Recognition of 2-hydroxyacyl-CoA dehydratase by a nanobody

The starting design is a nanobody that sets all three CDR loops, and part of its framework, against 2-hydroxyacyl-CoA dehydratase. All structures here are predicted, and every verdict on binding is computed from them rather than measured.

Target sequence, possibly a single domain: MTRSEVYDALRAWLQSHGFDVGYRVQKRFWNEMEGTEVERYLVIQQNGGGKPEEAITRDFFRILVLSGQNDSDINEVENRADAIRQAMIDDYQTECIISMQPIGGITAIQTEEGRYLFDISFQTIISR

Starting design: EVQLVESGGGLVQPGGSLTLSCAASGSTSGINNMAWYRQAPGKKRELVAGININGLTEYMDSVKGRFTISRDNAKNSVYLQMNSLRAEDTAVYYCAAYDGDDEPNGYWGQGTLVTVSS

The predicted pose of the binder on its target:
Amino acid sequence: MTRSEVYDALRAWLQSHGFDVGYRVQKRFWNEMEGTEVERYLVIQQNGGGKPEEAITRDFFRILVLSGQNDSDINEVENRADAIRQAMIDDYQTECIISMQPIGGITAIQTEEGRYLFDISFQTIISR
Amino acid sequence: EVQLVESGGGLVQPGGSLTLSCAASGSTSGINNMAWYRQAPGKKRELVAGININGLTEYMDSVKGRFTISRDNAKNSVYLQMNSLRAEDTAVYYCAAYDGDDEPNGYWGQGTLVTVSS
Repeated sequence: MTRSEVYDALRAWLQSHGFDVGYRVQKRFWNEMEGTEVERYLVIQQNGGGKPEEAITRDFFRILVLSGQNDSDINEVENRADAIRQAMIDDYQTECIISMQPIGGITAIQTEEGRYLFDISFQTIISR
Repeated sequence: EVQLVESGGGLVQPGGSLTLSCAASGSTSGINNMAWYRQAPGKKRELVAGININGLTEYMDSVKGRFTISRDNAKNSVYLQMNSLRAEDTAVYYCAAYDGDDEPNGYWGQGTLVTVSS
């Protein structure tokens, strides 16, 4: 399974739960587009990993859930991050991914532009 | 390229109803997410309702139970049925659409004005 296929599987999983609703979805890098100050972002990023084992591959990913700049409802954005993490526990597989396993809790930062960023780090286990 | 055109705005009394429509044209095959935003005078634009290509929806709290978002994928259109309208719903309503690929692009319509006044 290629890296691009893993990104596509994670994107489809988010969509199947409706987690992409109201969010601009990006893969690999957060790119704040000009004129999108009020828009929320959902970013899928690889964050290390990659030693293949005999039958499986382990990769580390994160999903970043970003509020709009000075967003009027930060609670909705935090709740979205909580729901995504909980769904990884409850619905931890896709057709292609053996396991999605959250790593630690959700960490949060605020950007200089006034966006909140919630980081959901997790491991994927993929058959070779 | 995608163009979005809103329609259906107007003047309505409190408690009344309106249906907003947004038609997408151009290279529409990649559109996954569609949404309605609104902006009242002196306020920031805010997300009202969203819908993904699977038909899953989300609403801001103040419109839940009063507004319904729907889409017709064959017509590349999204609708907002607004019932039990209140003065605080007065705003310019904007349609937004997002590509489903690794696309940074989003598209906005020109807006349609909704005025709720007695």

Numbering is sequential along each chain, not by an antibody scheme. The binder's Asn33 (CDR1) and Asn52, Leu56 and Glu58 (CDR2) meet a helix end and the following loop, spanning target residues Gln15 to Tyr23. In CDR3, Tyr98 lies against target Arg24 and Glu39, while Asp102 faces Lys27 and Arg28. Framework residues Lys44, Leu47 and Trp108 reach target Asn70, Gly22 and Glu39, respectively. Each mutant is built from, and compared with, the best design so far, called the incumbent.

1. N52Y replaces a CDR2 asparagine that hydrogen-bonds to the target's Asp20 and Gln15 backbone while resting against Asp20 and Val21. In the prediction, it seems to hurt binding severely, and the incumbent stays. No reliable pose emerges, but a plausible reading is that the ring is too large for this site and cannot reproduce the amide's hydrogen bonds.

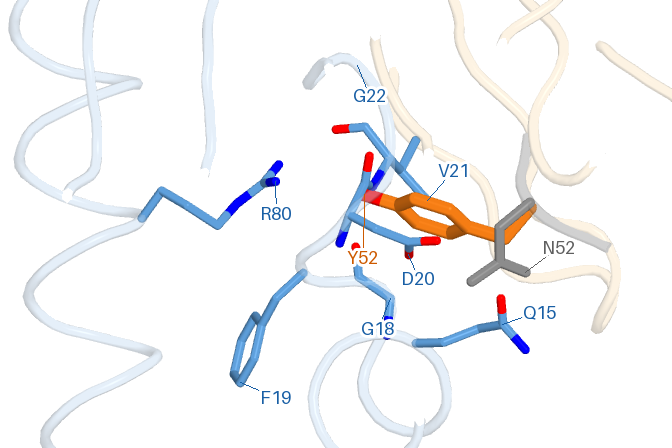
N52Y overlaid on the incumbent's pose near Gln15, Asp20 and Val21, with the old side chain gray, the new one orange and target residues blue. Dashes in these pictures mark polar contacts in a single prediction; only those that persist from model to model count as bonds in the text.

2. L56G/Y98M removes a CDR2 leucine lying on target His17 and Gly18, and a CDR3 tyrosine that touches Arg24 and hydrogen-bonds to Glu39. Built from the incumbent, this mutant is predicted to be much the weaker binder and is dropped. Its placement is uncertain. Lost packing surface could be responsible at either position.

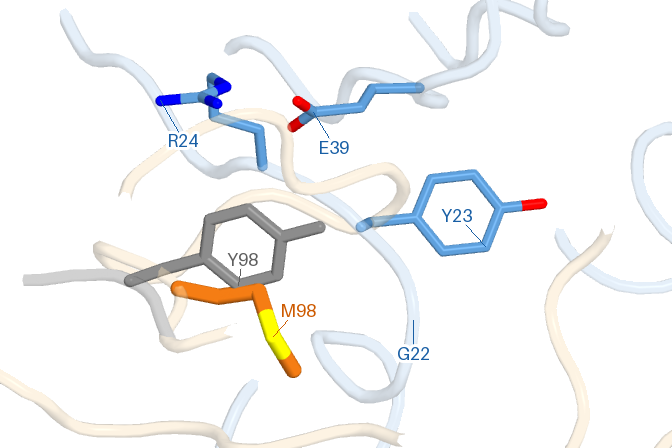
Y98M overlaid on the incumbent's pose, beside target Arg24 and Glu39.

3. Y98F deletes only the hydroxyl through which that tyrosine bonds to target Glu39. Once it is introduced, modelled binding becomes neither appreciably tighter nor weaker, so Tyr98 stays. Phe98 still leans on Arg24 but gives up Glu39, suggesting that the hydrogen bond contributes little.

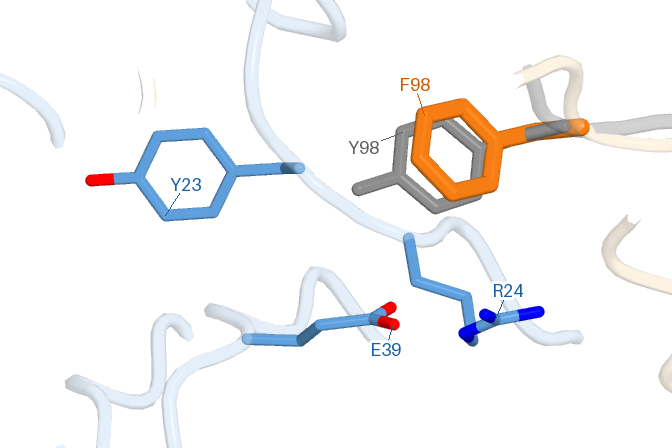
Y98F with target Tyr23, Arg24 and Glu39.

4. N52R/D102Y changes the asparagine bonded to target Gln15 and Asp20, along with the CDR3 aspartate that forms salt bridges with Lys27 and Arg28. The direction of predicted binding is steeply downward, and neither change is kept. The new contacts cannot be assigned. Arginine may be too long to exploit Asp20, and tyrosine forfeits the charge pairing, but these effects are not separable.

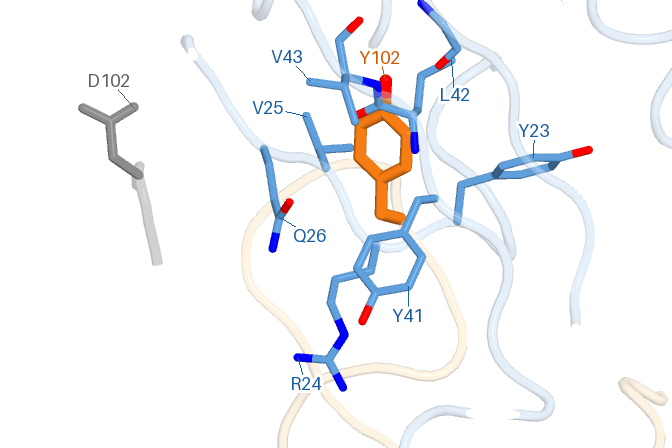
D102Y overlaid on the incumbent's pose, near target Arg24, Val25 and Gln26.

5. N32D/N105P alters two peripheral asparagines: Asn32 in CDR1 grazes target Arg11 and Gln15, and Asn105 in CDR3 grazes Arg24. The pair appears to hurt computed binding badly and is set aside. There is no dependable pose, and such faint contacts do not explain the loss. Proline might distort CDR3, although neither change is tested alone.

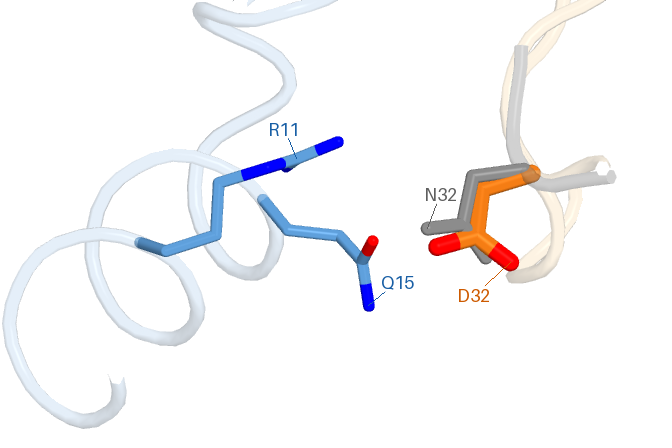
N32D overlaid on the incumbent's pose, with target Arg11 and Gln15.

6. N52S/E58S shortens two CDR2 residues, the asparagine bonded to target Gln15 and Asp20 and a glutamate that rests on Val21 near the like-charged Glu76. Against the incumbent, this mutant is the weaker binder in the prediction and is not retained. Its pose is unresolved. Serine may be too short to make the bonds of Asn52, though E58S could also contribute.

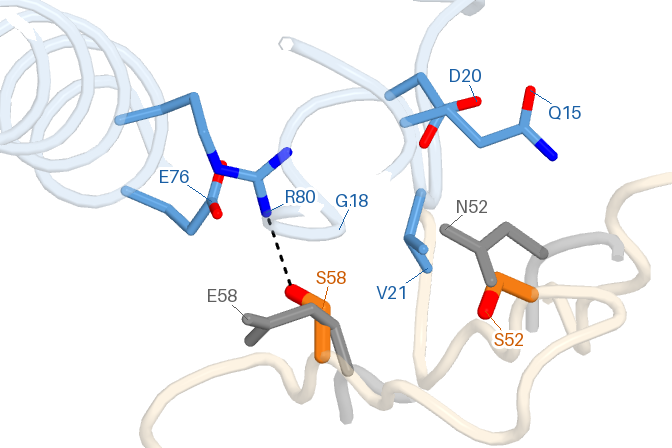
N52S/E58S with target Gln15, Asp20, Val21, Glu76 and Arg80.

7. L56Y puts an aromatic ring in place of the CDR2 leucine on target His17 and Gly18. With this change the nanobody is predicted to bind more tightly, and it becomes the incumbent. Tyr56 keeps those contacts, extends over Ser16 and hydrogen-bonds to its backbone. A broad ring with a polar tip probably suits this helix end, where backbone groups are available for bonding.

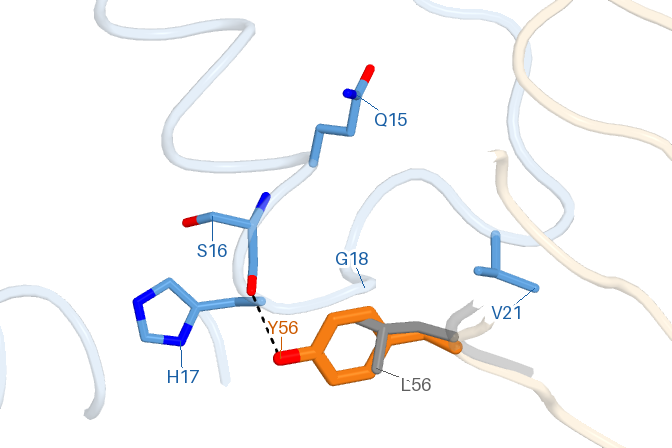
L56Y with target Ser16, His17 and Gly18.

8. N33Y replaces the CDR1 asparagine that lies against target Asp20 and hydrogen-bonds to the backbone of Asp20 and Tyr23. Expected binding moves sharply downward, so Asn33 stays. The mutant cannot be placed with confidence. Bonds to a backbone demand precise distances and angles, which a bulky ring probably cannot meet here.

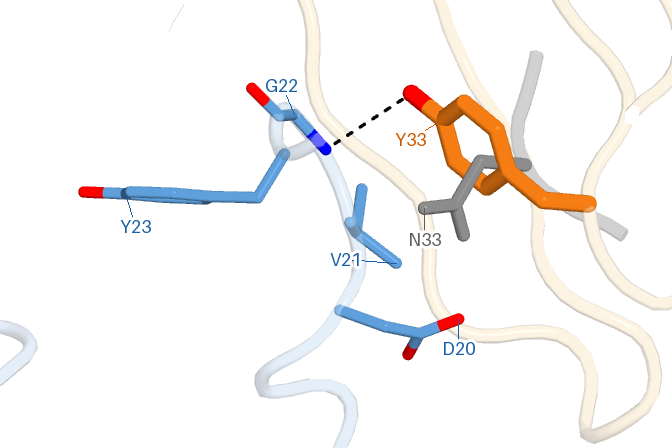
N33Y with target Asp20, Val21, Gly22 and Tyr23.

9. N32H/I51M changes Asn32, which in the incumbent hydrogen-bonds to target Gln15, and a CDR2 isoleucine that only brushes Val21. The pair seems to hurt predicted binding and is discarded. His32 keeps the bond, Met51 remains marginal, and the binder's Asn54 gains a bond to the Gln15 backbone. These contacts do not account for the decline.

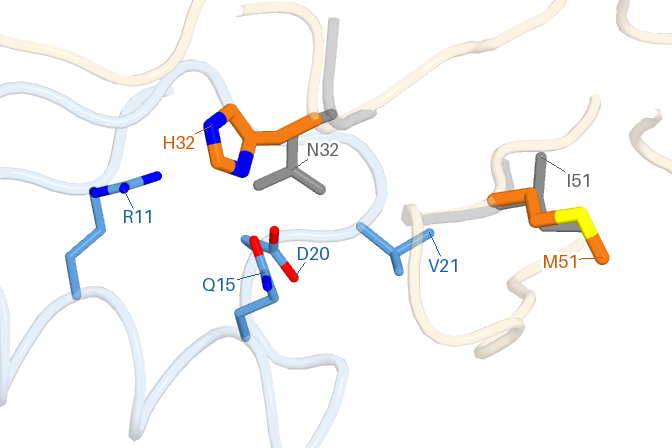
N32H/I51M with target Arg11, Gln15, Asp20 and Val21.

10. N54S shortens a CDR2 asparagine that scarcely reaches target Gln15 and Ser16. The mutant is computed to be about as strong a binder as the incumbent, which stays. Ser54 hydrogen-bonds to Gln15, while framework residues Lys44, Arg45 and Trp108 lose interactions with target Asn70, Val38 and Glu39. The gain and losses may cancel, or all may be minor.

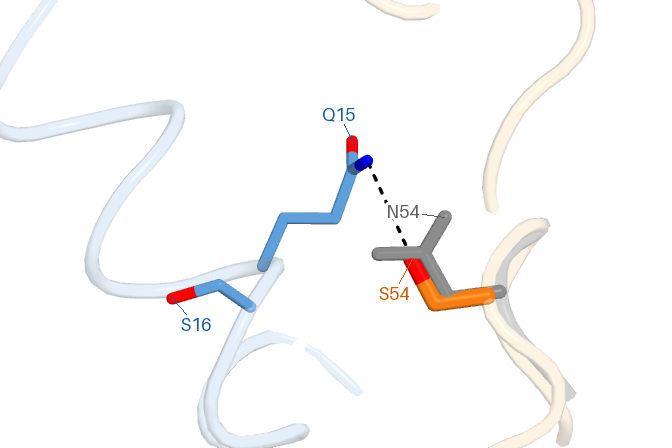
N54S with target Gln15 and Ser16.

11. N54T places a branched side chain at the same lightly engaged position. Once it is introduced, predicted binding is essentially unchanged, and Asn54 is again kept. Thr54 rests against target Gln15. The position appears to accept small polar residues without much preference.

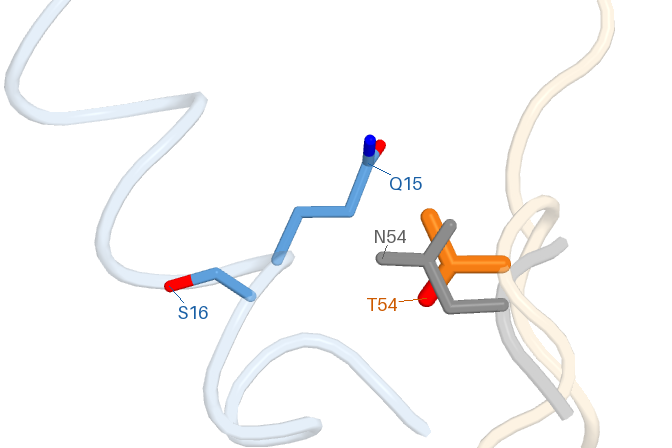
N54T with target Gln15 and Ser16.

12. N32D/E58S replaces the asparagine bonded to target Gln15 and the glutamate on Val21, which in the incumbent lies near Glu76 and forms a salt bridge with Arg80. The direction of predicted binding is upward, making this mutant the incumbent. Asp32 keeps the Gln15 bond and pairs with target Arg11, despite the nearby Asp20, while Ser58 hardly reaches Val21. The binder's Asn54 gains a bond to the Gln15 backbone, and the framework interactions lost with N54S lapse here too. The new salt bridge, relief of repulsion from Glu76, or both may explain the gain. In hindsight, N105P and N52S are the likelier liabilities in mutants 5 and 6, although those lacked Tyr56.

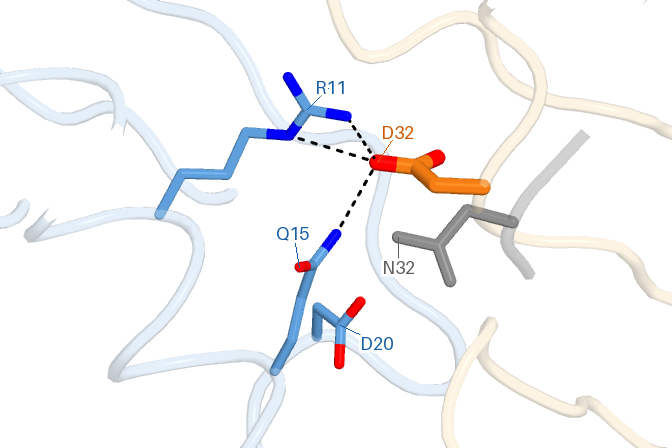
N32D with target Arg11, Gln15 and Asp20.

13. S58L enlarges the CDR2 serine that skims target Val21. It seems neutral for modelled binding, and Ser58 remains. Leu58 settles against Val21, and the binder's Pro104 picks up a contact with target Asn31. Extra hydrophobic contact at this edge apparently offers little.

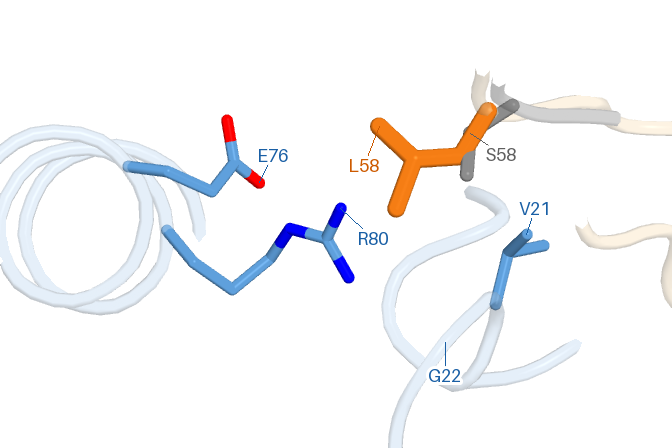
S58L with target Val21, Gly22, Glu76 and Arg80.

14. P104G removes a CDR3 proline that rests on target Met33. Compared with the incumbent, the mutant is predicted to be by far the stronger binder, and takes its place. The Gly104 backbone hydrogen-bonds to target Arg24. The binder's Asp102 gains a backbone-to-backbone bond with Lys27 and recovers its salt bridge there, while Lys44 regains the target's Asn70 backbone. Glycine probably lets CDR3 adopt a shape that fits along the target strand.

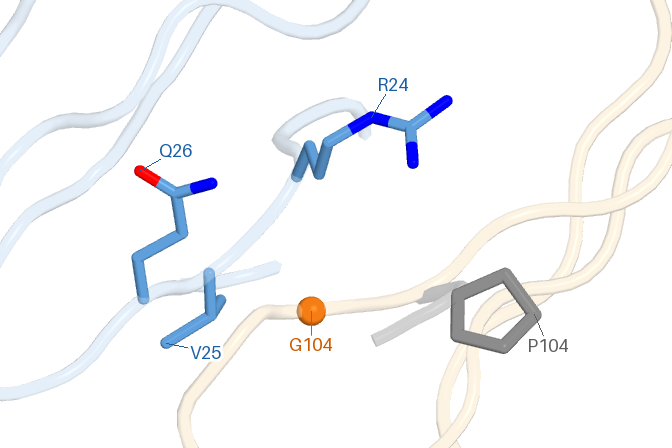
P104G with target Arg24, Val25 and Gln26, the earlier binder overlaid on the mutant's pose.

15. D102T/E103P replaces the CDR3 aspartate engaged with target Lys27 and Arg28, and the adjacent glutamate, whose backbone bonds to Gln26. With both introduced, the nanobody is expected to bind more weakly, and the incumbent stands. Neither new residue holds a consistent target contact. Threonine lacks the charge, and proline restricts the backbone and has no amide hydrogen, so either could loosen this segment.

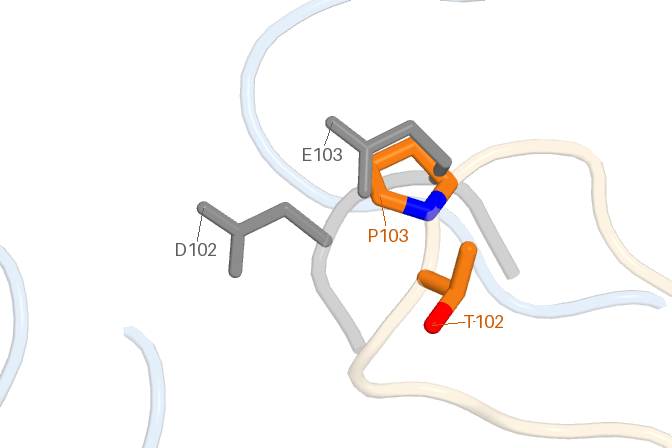
D102T/E103P, the earlier binder overlaid on the mutant's pose, with no target residue near enough to draw.

16. G104L adds a side chain to the glycine whose backbone bonds to target Arg24. Predicted binding moves downward, so Gly104 stays. Leu104 rests on target Met33, as proline did, and the Arg24 bond disappears. The binder's Asp102 loses its hold on Lys27, which new packing by Asn33 and Glu103 apparently cannot offset. Both proline and leucine seem to keep the loop from its closer fit to the strand.

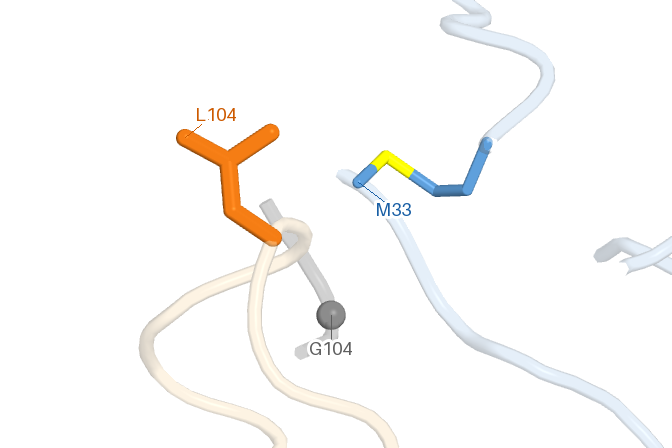
G104L with target Met33, the earlier binder overlaid on the mutant's pose.

The highest-ranked design is mutant 14, which carries N32D/L56Y/E58S/P104G. It is predicted to bind far better than the starting design, and its interface is modelled with confidence.

Final design: EVQLVESGGGLVQPGGSLTLSCAASGSTSGIDNMAWYRQAPGKKRELVAGININGYTSYMDSVKGRFTISRDNAKNSVYLQMNSLRAEDTAVYYCAAYDGDDEGNGYWGQGTLVTVSS

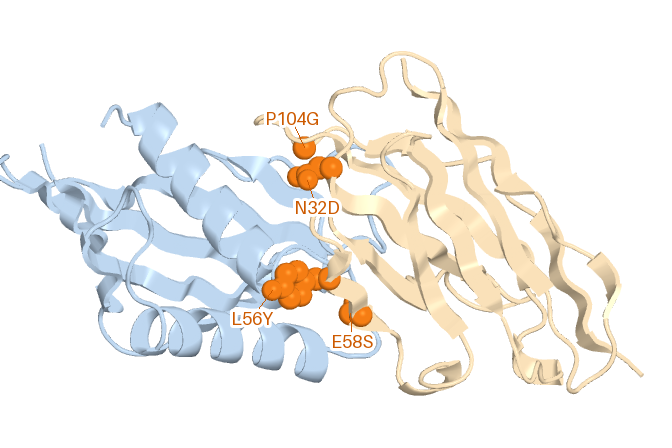
The final complex, with the target pale blue, the binder pale orange and side chains that differ from the start as orange spheres.

The predictions favor a binder that recognizes much of this target through its backbone. Asparagines at binder positions 33 and 52 appear to anchor the region around target Asp20, and Tyr56 covers the neighboring helix end better than leucine. Asp32, facing target Arg11, is favored together with an uncharged residue at 58, though their separate shares are unknown. In CDR3, the preferred arrangement has glycine at 104, a backbone at 103 that can bond to target Gln26, and aspartate at 102 facing Lys27 and Arg28.

There is latitude at binder position 54 among small polar residues, at 58 between serine and leucine, and at 98, where either tyrosine or phenylalanine covers target Arg24. The predictions argue against bulky rings at 33 and 52, and against proline or leucine at 104. Less certainly, since the evidence comes from paired changes, they also discourage other replacements of Asn52, loss of the charge at 102, and proline at 103 or 105.